An arginine near the end of a target helix is the landmark of this site, which also offers further arginines, exposed tyrosines, a methionine and several glutamates. The target is an ATP-binding protein from Pseudomonas, or possibly one domain of it, and the binder is an 89-residue minibinder.

Target sequence: MLSWRNPVDFAKKEVGQVNIYLLLGSPGAGKSHYCSRNFTNVQVVSCDVIRESMFGSIRSYEIRQKVLQEIKNIVSGKVALRQDVVLDTTYFNELEARSFLFGFGGSVKVHAIYIATSLSDCLERNKMRATERVVSDEMVEMLYARISPPSDGERFESITIVN

Starting binder sequence: MAEGMSEERRKEIYEKYGFDVKDFDPLKVEDHKKFLSKIDDNDDLEDIFFYFVFEVSKKVKDKKEKEKKLKELGKLFREKARIIKEAKQ

The predicted pose of the binder on its target:
């Protein structure tokens, strides 16, 4: 079942309501493919920082926090403009990082879309990506290990699991 | 020889916290709690986490078992990262 049909009916958006669609998954899971199929009129925030080297920035907690803060600033700007947004990034895979999204108040609805591709498929698909986007197997595994699956204990308006 | 943590970094961890990552079985995730209580810096934690991810990946060949171990490891280290972050506030 595709997420836009389950969590949000665009025709029923309330005045001042903002929808944030959070794609969860490791590199190689298929987040961008899902995004291109399902979101054509919603601005996508994608962090594909090749020059920082995914290996280096992912392993440095301090650097990762600086990048995360920049993404948070972008999201805050979209919310201030009352613009719906899709988050296609690995930086909110962790519970602690994404808890930020629940701090905007009741007019902001957060929808989780968990692309729950197996580790072995993620490893295979990562190797087929454009050369500049490929990360090491160890980095895929590390990023996979960091994923906090979405849960009912969080304040998601909806949770969609895609296999 | 490829390693999940350099000898120099292992020495730094030992000098600061009093343990060596090589002394812990990467497949006995519950035993990791013993050293995790000592860690107070998230960059140190990230390097230790990568070491154990590397070791699990190297030692576990069964795809299903590797997935399970990586999820267990990630859950444990995420909880510690949260504790460290909160303690610095």
């Amino acid at each position: 079942m595709l997420s836009w049909r389950n969590p949000v009916d665009f025709a029923k958006k309330e005045v001042g309501q903002v929808n944030i669609y959070l794609l969860l998954g490791s590199p190689g899971a298929g987040k961008s493919h899902y995004c291109s199929r399902n979101f054509t009129n919603v601005q996508v925030v994608s962090c594909d920082v090749i020059r920082e080297s995914m290996f280096g920035s992912i392993r440095s907690y301090e650097i990762r926090q600086k990048v995360l803060q920049e993404i948070k600033n972008i999201v805050s700007g979209k919310v201030a403009l009352r613009q719906d947004v899709v988050l296609d990034t690995t930086y909110f895979n962790e519970l602690e990082a994404r808890s930020f999204l629940f701090g905007f108040g009741g007019s902001v609805k957060v929808h989780a879309i968990y692309i729950a591709t197996s580790l072995s498929d993620c490893l295979e698909r990562n190797k087929m990506r454009a050369t500049e986007r490929v990360v090491s197997d160890e980095m895929v595994e590390m990023l996979y290990a960091r994923i906090s699956p979405p849960s009912d204990g969080e304040r998601f308006e909806s949770i969609t699991i895609v296999n | 020889m490829a390693e999940g943590m350099s000898e120099e970094r292992r020495k730094e961890i030992y000098e600061k916290y009093g343990f060596d990552v090589k002394d812990f079985d990467p497949l006995k995730v519950e035993d990791h709690k013993k050293f995790l209580s000592k860690i107070d810096d998230n960059d140190d934690l990230e390097d230790i986490f990568f070491y154990f991810v590397f070791e699990v990946s190297k030692k576990v060949k069964d795809k299903k078992e590797k997935e399970k171990k990586l999820k267990e490891l990630g859950k444990l280290f995420r909880e510690k990262a949260r504790i460290i972050k909160e303690a610095k506030q």

The arginine is target R146, and both of the binder's interface helices reach it. Helix 3 also faces target R59, Y61, R64 and the stretch from E138 to A145, while helix 4 runs from target L119 past Y144 to E96. All structures and outcomes here are computed by a model, and none is measured in a laboratory. Each step alters the running best, initially the starting binder, and is compared with it. Changed positions always belong to the binder.

Step 1 changes S to A at position 57, and predicted binding is greatly reduced. In helix 3, the serine hydroxyl makes a hydrogen bond to target E141. Alanine lacks that group, and the variant cannot be placed reliably on the target. Since little else distinguishes the side chains, the hydrogen bond probably matters.

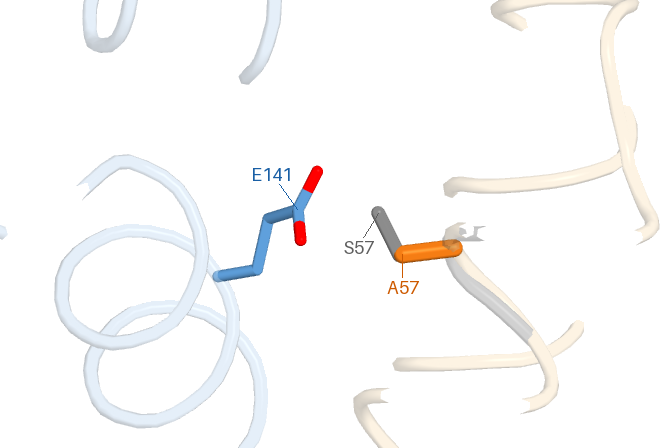
S to A at position 57, overlaid on the earlier design's pose near target E141; in close-ups the old side chain is gray, the new one orange and target residues blue. Dashes in these pictures mark polar contacts in a single prediction; the text follows the consensus of the predictions, so the two can differ.

Step 2, R to H at position 78, scores above the running best and is carried forward. The arginine, in helix 4, hydrogen-bonds to the backbone of target A145, R146 and I147, and to S148. Histidine keeps the backbone bond to R146, lies against that residue and also meets target E94. A compact, mostly neutral ring may be easier to seat beside the positive R146 than another arginine, even at the cost of hydrogen bonds.

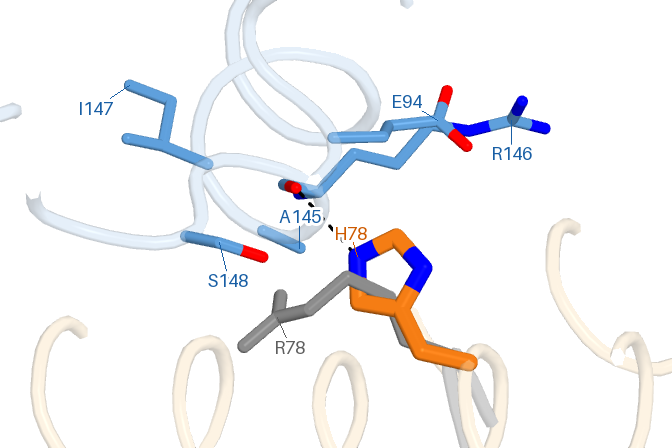
R to H at position 78, with target E94 and A145 to S148.

Step 3 combines D to S at position 47 with S to K at position 57, and the variant scores far below the running best. These helix 3 changes remove an aspartate paired with target R59 and the serine bonded to target E141. Lysine complements a glutamate in charge, but is much longer than serine. No dependable binding mode emerges, and the two effects cannot be separated.

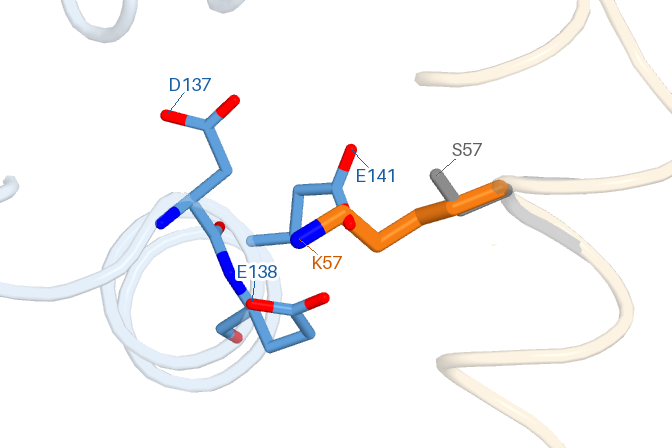
S to K at position 57, overlaid on the earlier design's pose, with target D137, E138 and E141.

In step 4, K to M at position 71 is predicted to be neutral and is not kept. Both side chains extend from helix 4 to rest against target Y144, suggesting that this contact uses the aliphatic chain more than the charge. Methionine also reaches target P149, while binder E67 loses a hydrogen bond to Y144.

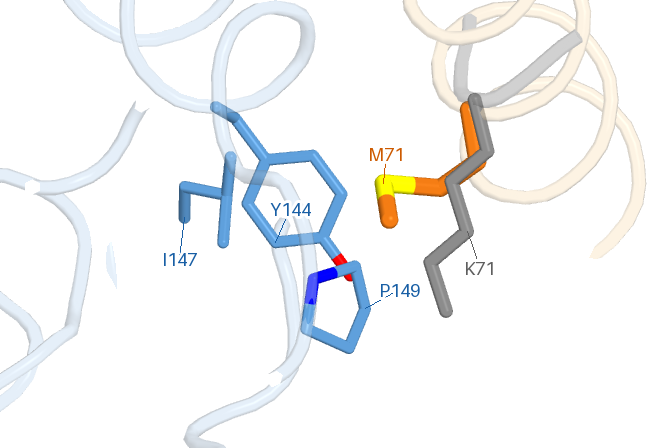
K to M at position 71, with target Y144, I147 and P149.

Step 5 pairs F to E at position 50 with S to Y at position 57, and is predicted to be strongly deleterious. In helix 3, F50 lies against target R59 and M142, and S57 bonds to target E141. Glutamate brings a charge toward the nonpolar methionine, and tyrosine puts a large ring in a small residue's place. Either could be responsible, as the model settles on no clear arrangement.

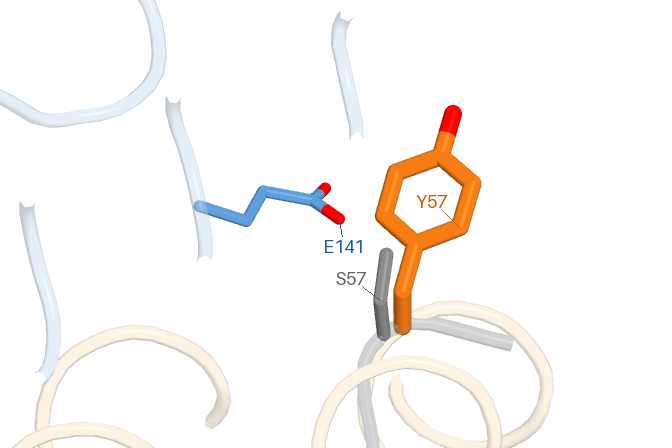
S to Y at position 57, overlaid on the earlier design's pose, with target E141.

With F to D at position 49 and E to Y at position 67, step 6 falls far below the running best. F49 in helix 3 covers target M142, A145 and R146, whereas aspartate offers only a salt bridge to R146. In helix 4, tyrosine touches target Y144 and A145 but gives up the glutamate's hydrogen bonds to Y144 and the target L119 backbone. The binder shifts, making new hydrogen bonds along helix 4 while its E46 and D47 lose their salt bridges to target R146 and R59. The new contacts apparently do not compensate.

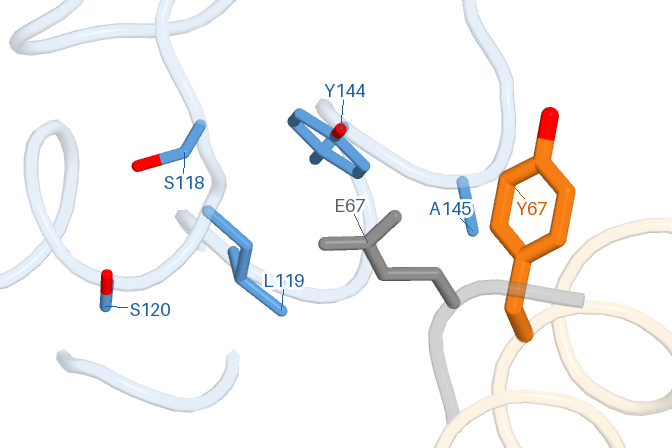
E to Y at position 67, with target S118, L119, S120, Y144 and A145.

Step 7 makes N to E at position 42 and F to Q at position 50; predicted binding is improved, and both join the running best. At the start of helix 3, glutamate retains the asparagine's contact with target Y61 and adds a hydrogen bond to it. Glutamine still lies against target R59 and M142, and its amide bonds to the backbone of target I58 and R59, which phenylalanine cannot do. The gain comes despite lost contacts, including the salt bridge from binder D47 to R59, and cannot be credited to either change alone.

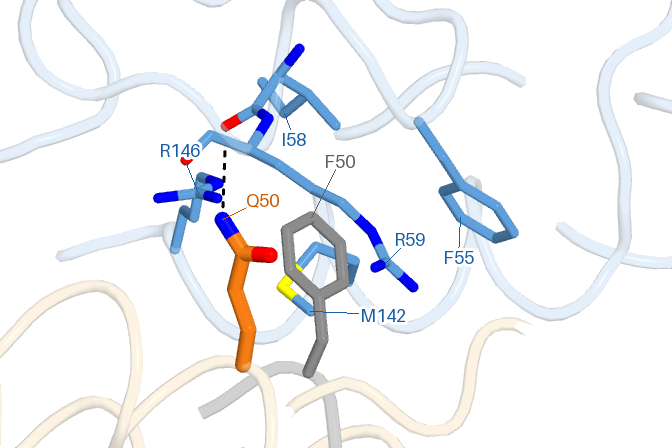
F to Q at position 50, with target F55, I58, R59, M142 and R146.

Step 8, E to I at position 42 together with F to V at position 49, sharply reduces predicted binding. Isoleucine cannot make the hydrogen bond to target Y61, and valine is much smaller than the ring spanning target M142, A145 and R146. Both are plausible costs, but the variant's position on the target is too uncertain to show new contacts.

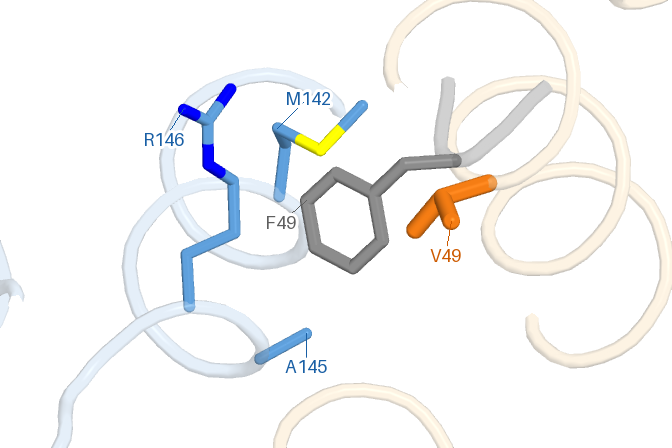
F to V at position 49, with target M142, A145 and R146.

In step 9, K to R at position 85 scores below the running best. Near the end of helix 4, lysine hydrogen-bonds to the backbone of target E96; arginine merely rests against that residue. Binder E67 also loses its bond to the target L119 backbone. With the charge conserved, side-chain geometry is the likelier explanation.

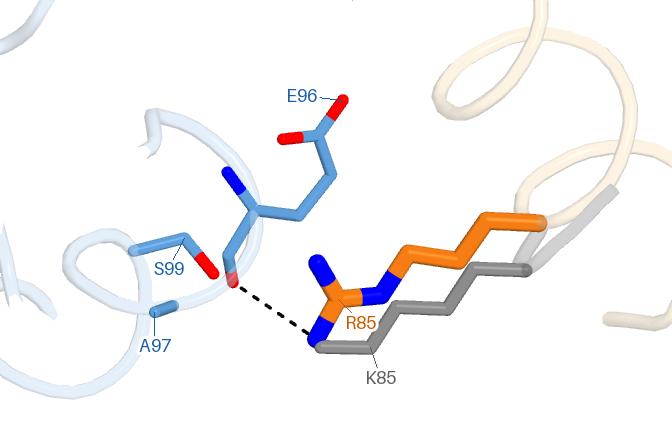
K to R at position 85, with target E96, A97 and S99.

Step 10 changes E to L at position 46 and is predicted to be highly deleterious. This helix 3 glutamate sits against target Y61 and forms salt bridges with target R64 and R146. Leucine offers the arginines no countercharge, which probably explains why no reliable complex is obtained.

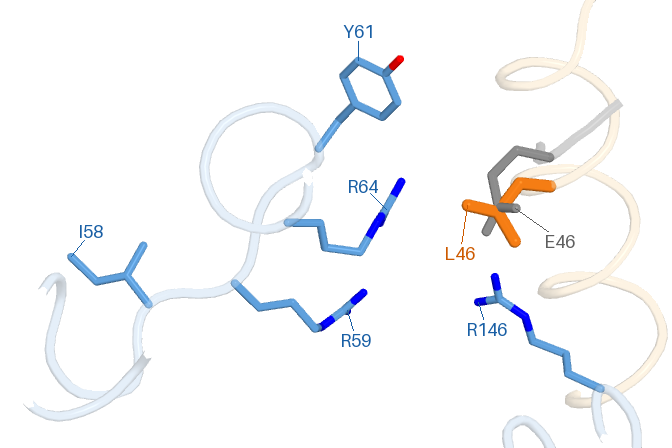
E to L at position 46, with target I58, R59, Y61, R64 and R146.

For step 11, V to I at position 53, predicted binding is much reduced. Both side chains contact target M142 and A145 from helix 3, but binder F49 no longer meets A145. The added carbon may crowd a close fit, although the contacts hardly account for so large a drop.

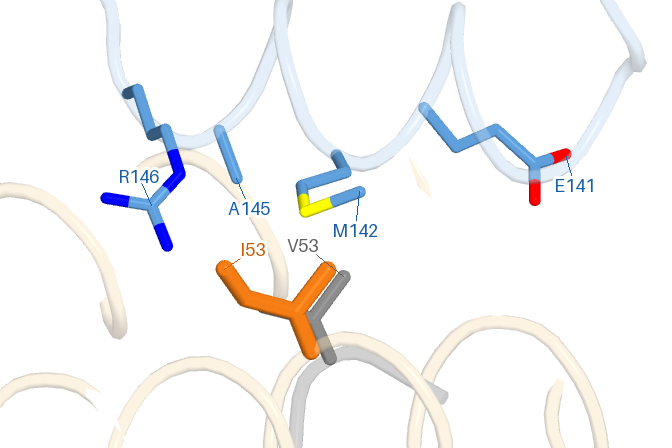
V to I at position 53, with target E141, M142, A145 and R146.

Step 12, E to S at position 67, scores far below the running best. The glutamate lies against target L119 and Y144, hydrogen-bonding to the backbone of the former and to the latter. Serine is probably too short to bridge them, and the model cannot dock the variant with confidence.

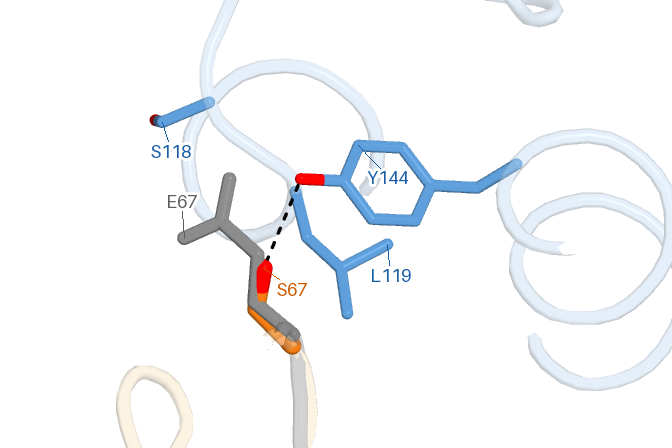
E to S at position 67, with target S118, L119 and Y144.

Step 13 introduces E to R at position 46 and A to R at position 81, with a large fall in predicted binding. R81 in helix 4 gains a salt bridge to target E94 and lies against target E96, which alanine only grazes. R46, however, replaces the acid between target R64 and R146 with a like charge and only brushes R146, while binder E42 loses hold of target Y61. The charge reversal is the likelier cause, though it is not tested alone.

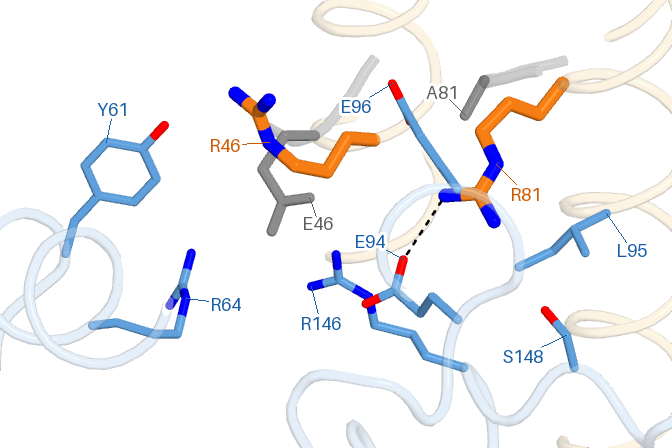
E to R at position 46 and A to R at position 81, with target Y61, R64, E94, E96 and R146.

In step 14, G to W at position 4 plus E to T at position 46 is predicted to be strongly deleterious. The glycine, in the binder's N-terminal loop, skims target R59, whereas tryptophan contacts target E138. Threonine loses the salt bridges and scarcely reaches target R146, and binder E67 loses its bond to the target L119 backbone. The result fits a need for negative charge at position 46, but the tryptophan may contribute.

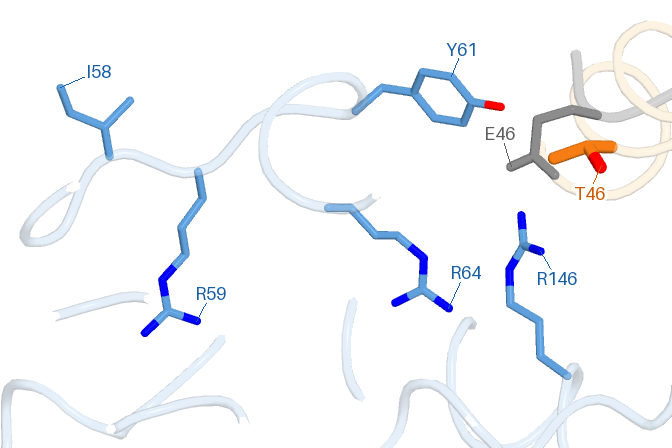
E to T at position 46, with target I58, R59, Y61, R64 and R146.

Step 15 changes F to Y at position 54 and K to Y at position 66, and scores far below the running best. F54 in helix 3 nestles against target F55, R59 and M142, where an added hydroxyl may be unwelcome. K66 in helix 4 lies along target L119 and makes a salt bridge to target E141 that tyrosine cannot. The variant has no trustworthy placement, and either change could be the cause.

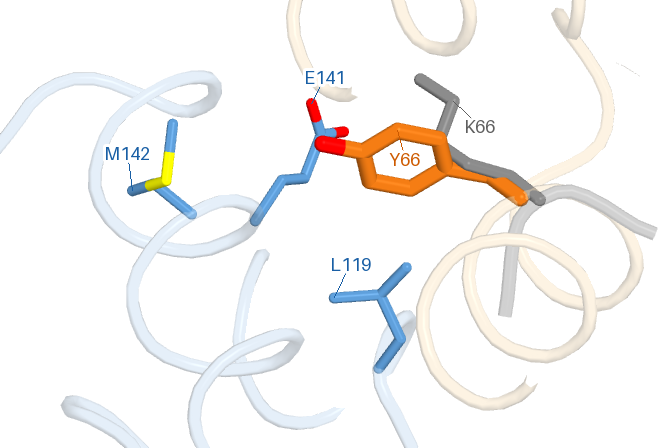
K to Y at position 66, overlaid on the earlier design's pose, with target L119, E141 and M142.

In step 16, S to H at position 57, predicted binding is reduced. Histidine keeps the hydrogen bond to target E141 and adds one to target E138, but further along helix 3, binder E42 loses its bond to target Y61 and binder E46 its contact with that residue. Taken with the other variants here, this suggests that the position needs both hydrogen bonding and small size.

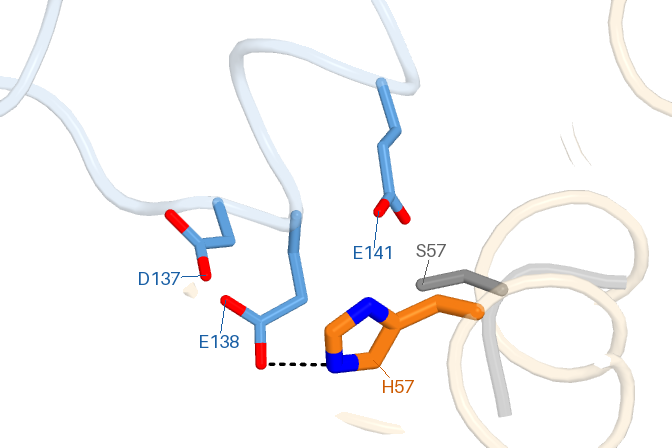
S to H at position 57, with target D137, E138 and E141.

Step 17, E to D at position 46, is predicted to be beneficial and becomes the running best. Aspartate preserves the contact with target Y61 and the salt bridges to target R64 and R146, and the backbone of binder G4 gains a hydrogen bond to target R59. The shorter acid may hold the same charge with less flexibility, though the nearly identical contacts leave the reason uncertain.

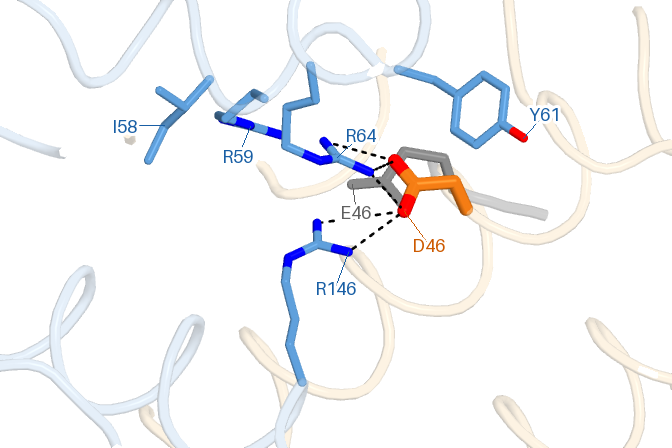
E to D at position 46, with target I58, R59, Y61, R64 and R146.

With K to S at position 63, step 18 leaves predicted binding essentially unchanged and is not adopted. The lysine, early in helix 4, leans on target S120; serine makes only glancing contact with target L119 and S120, and binder E67 loses its bond to target Y144. This position appears to contribute little.

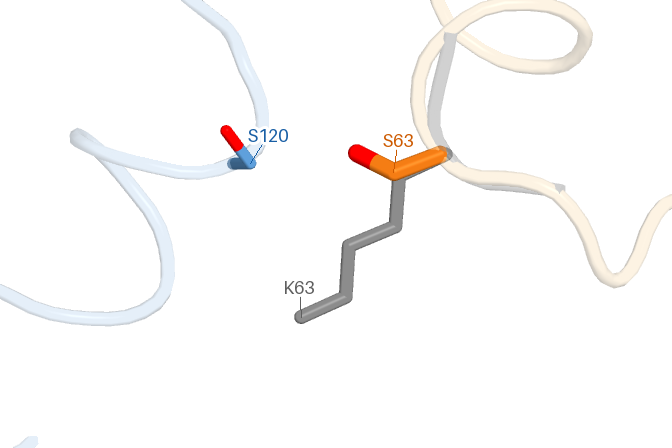
K to S at position 63, with target S120.

The best design overall is that of step 17, which scores far above the start and has a confidently predicted interface. It carries N to E at position 42, E to D at position 46, F to Q at position 50 and R to H at position 78.

Final binder sequence: MAEGMSEERRKEIYEKYGFDVKDFDPLKVEDHKKFLSKIDDEDDLDDIFQYFVFEVSKKVKDKKEKEKKLKELGKLFHEKARIIKEAKQ

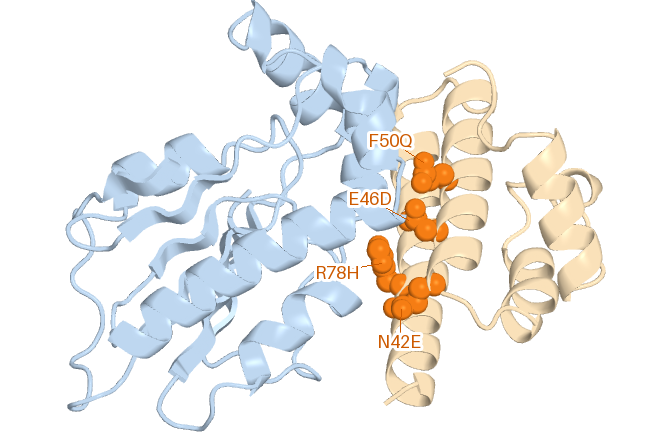
The whole final complex, with the target pale blue, the binder pale orange and side chains that differ from the start as orange spheres.

The predictions favor an acid at binder position 46, preferably aspartate, between target R64 and R146. They also favor a small hydroxyl at 57 for target E141, valine at 53 against target M142 and A145, and glutamate at 67 reaching target L119 and Y144. Histidine is preferred to arginine at 78 beside target R146, and lysine to arginine at 85 beside target E96. E42 and Q50, which hydrogen-bond to target Y61 and R59, are favored as a pair. F49 and F54 on the surface around target M142, and K66 opposite target E141, seem worth keeping, although they are changed only in combinations. Positions 63 and 71 tolerate the replacements tried.

The predictions argue against removing or reversing the charge at 46, adding bulk at 53 or 57, dropping the hydroxyl at 57 and shortening 67 to serine. Additional contacts are not enough when they come at the expense of those already holding the two helices on the target.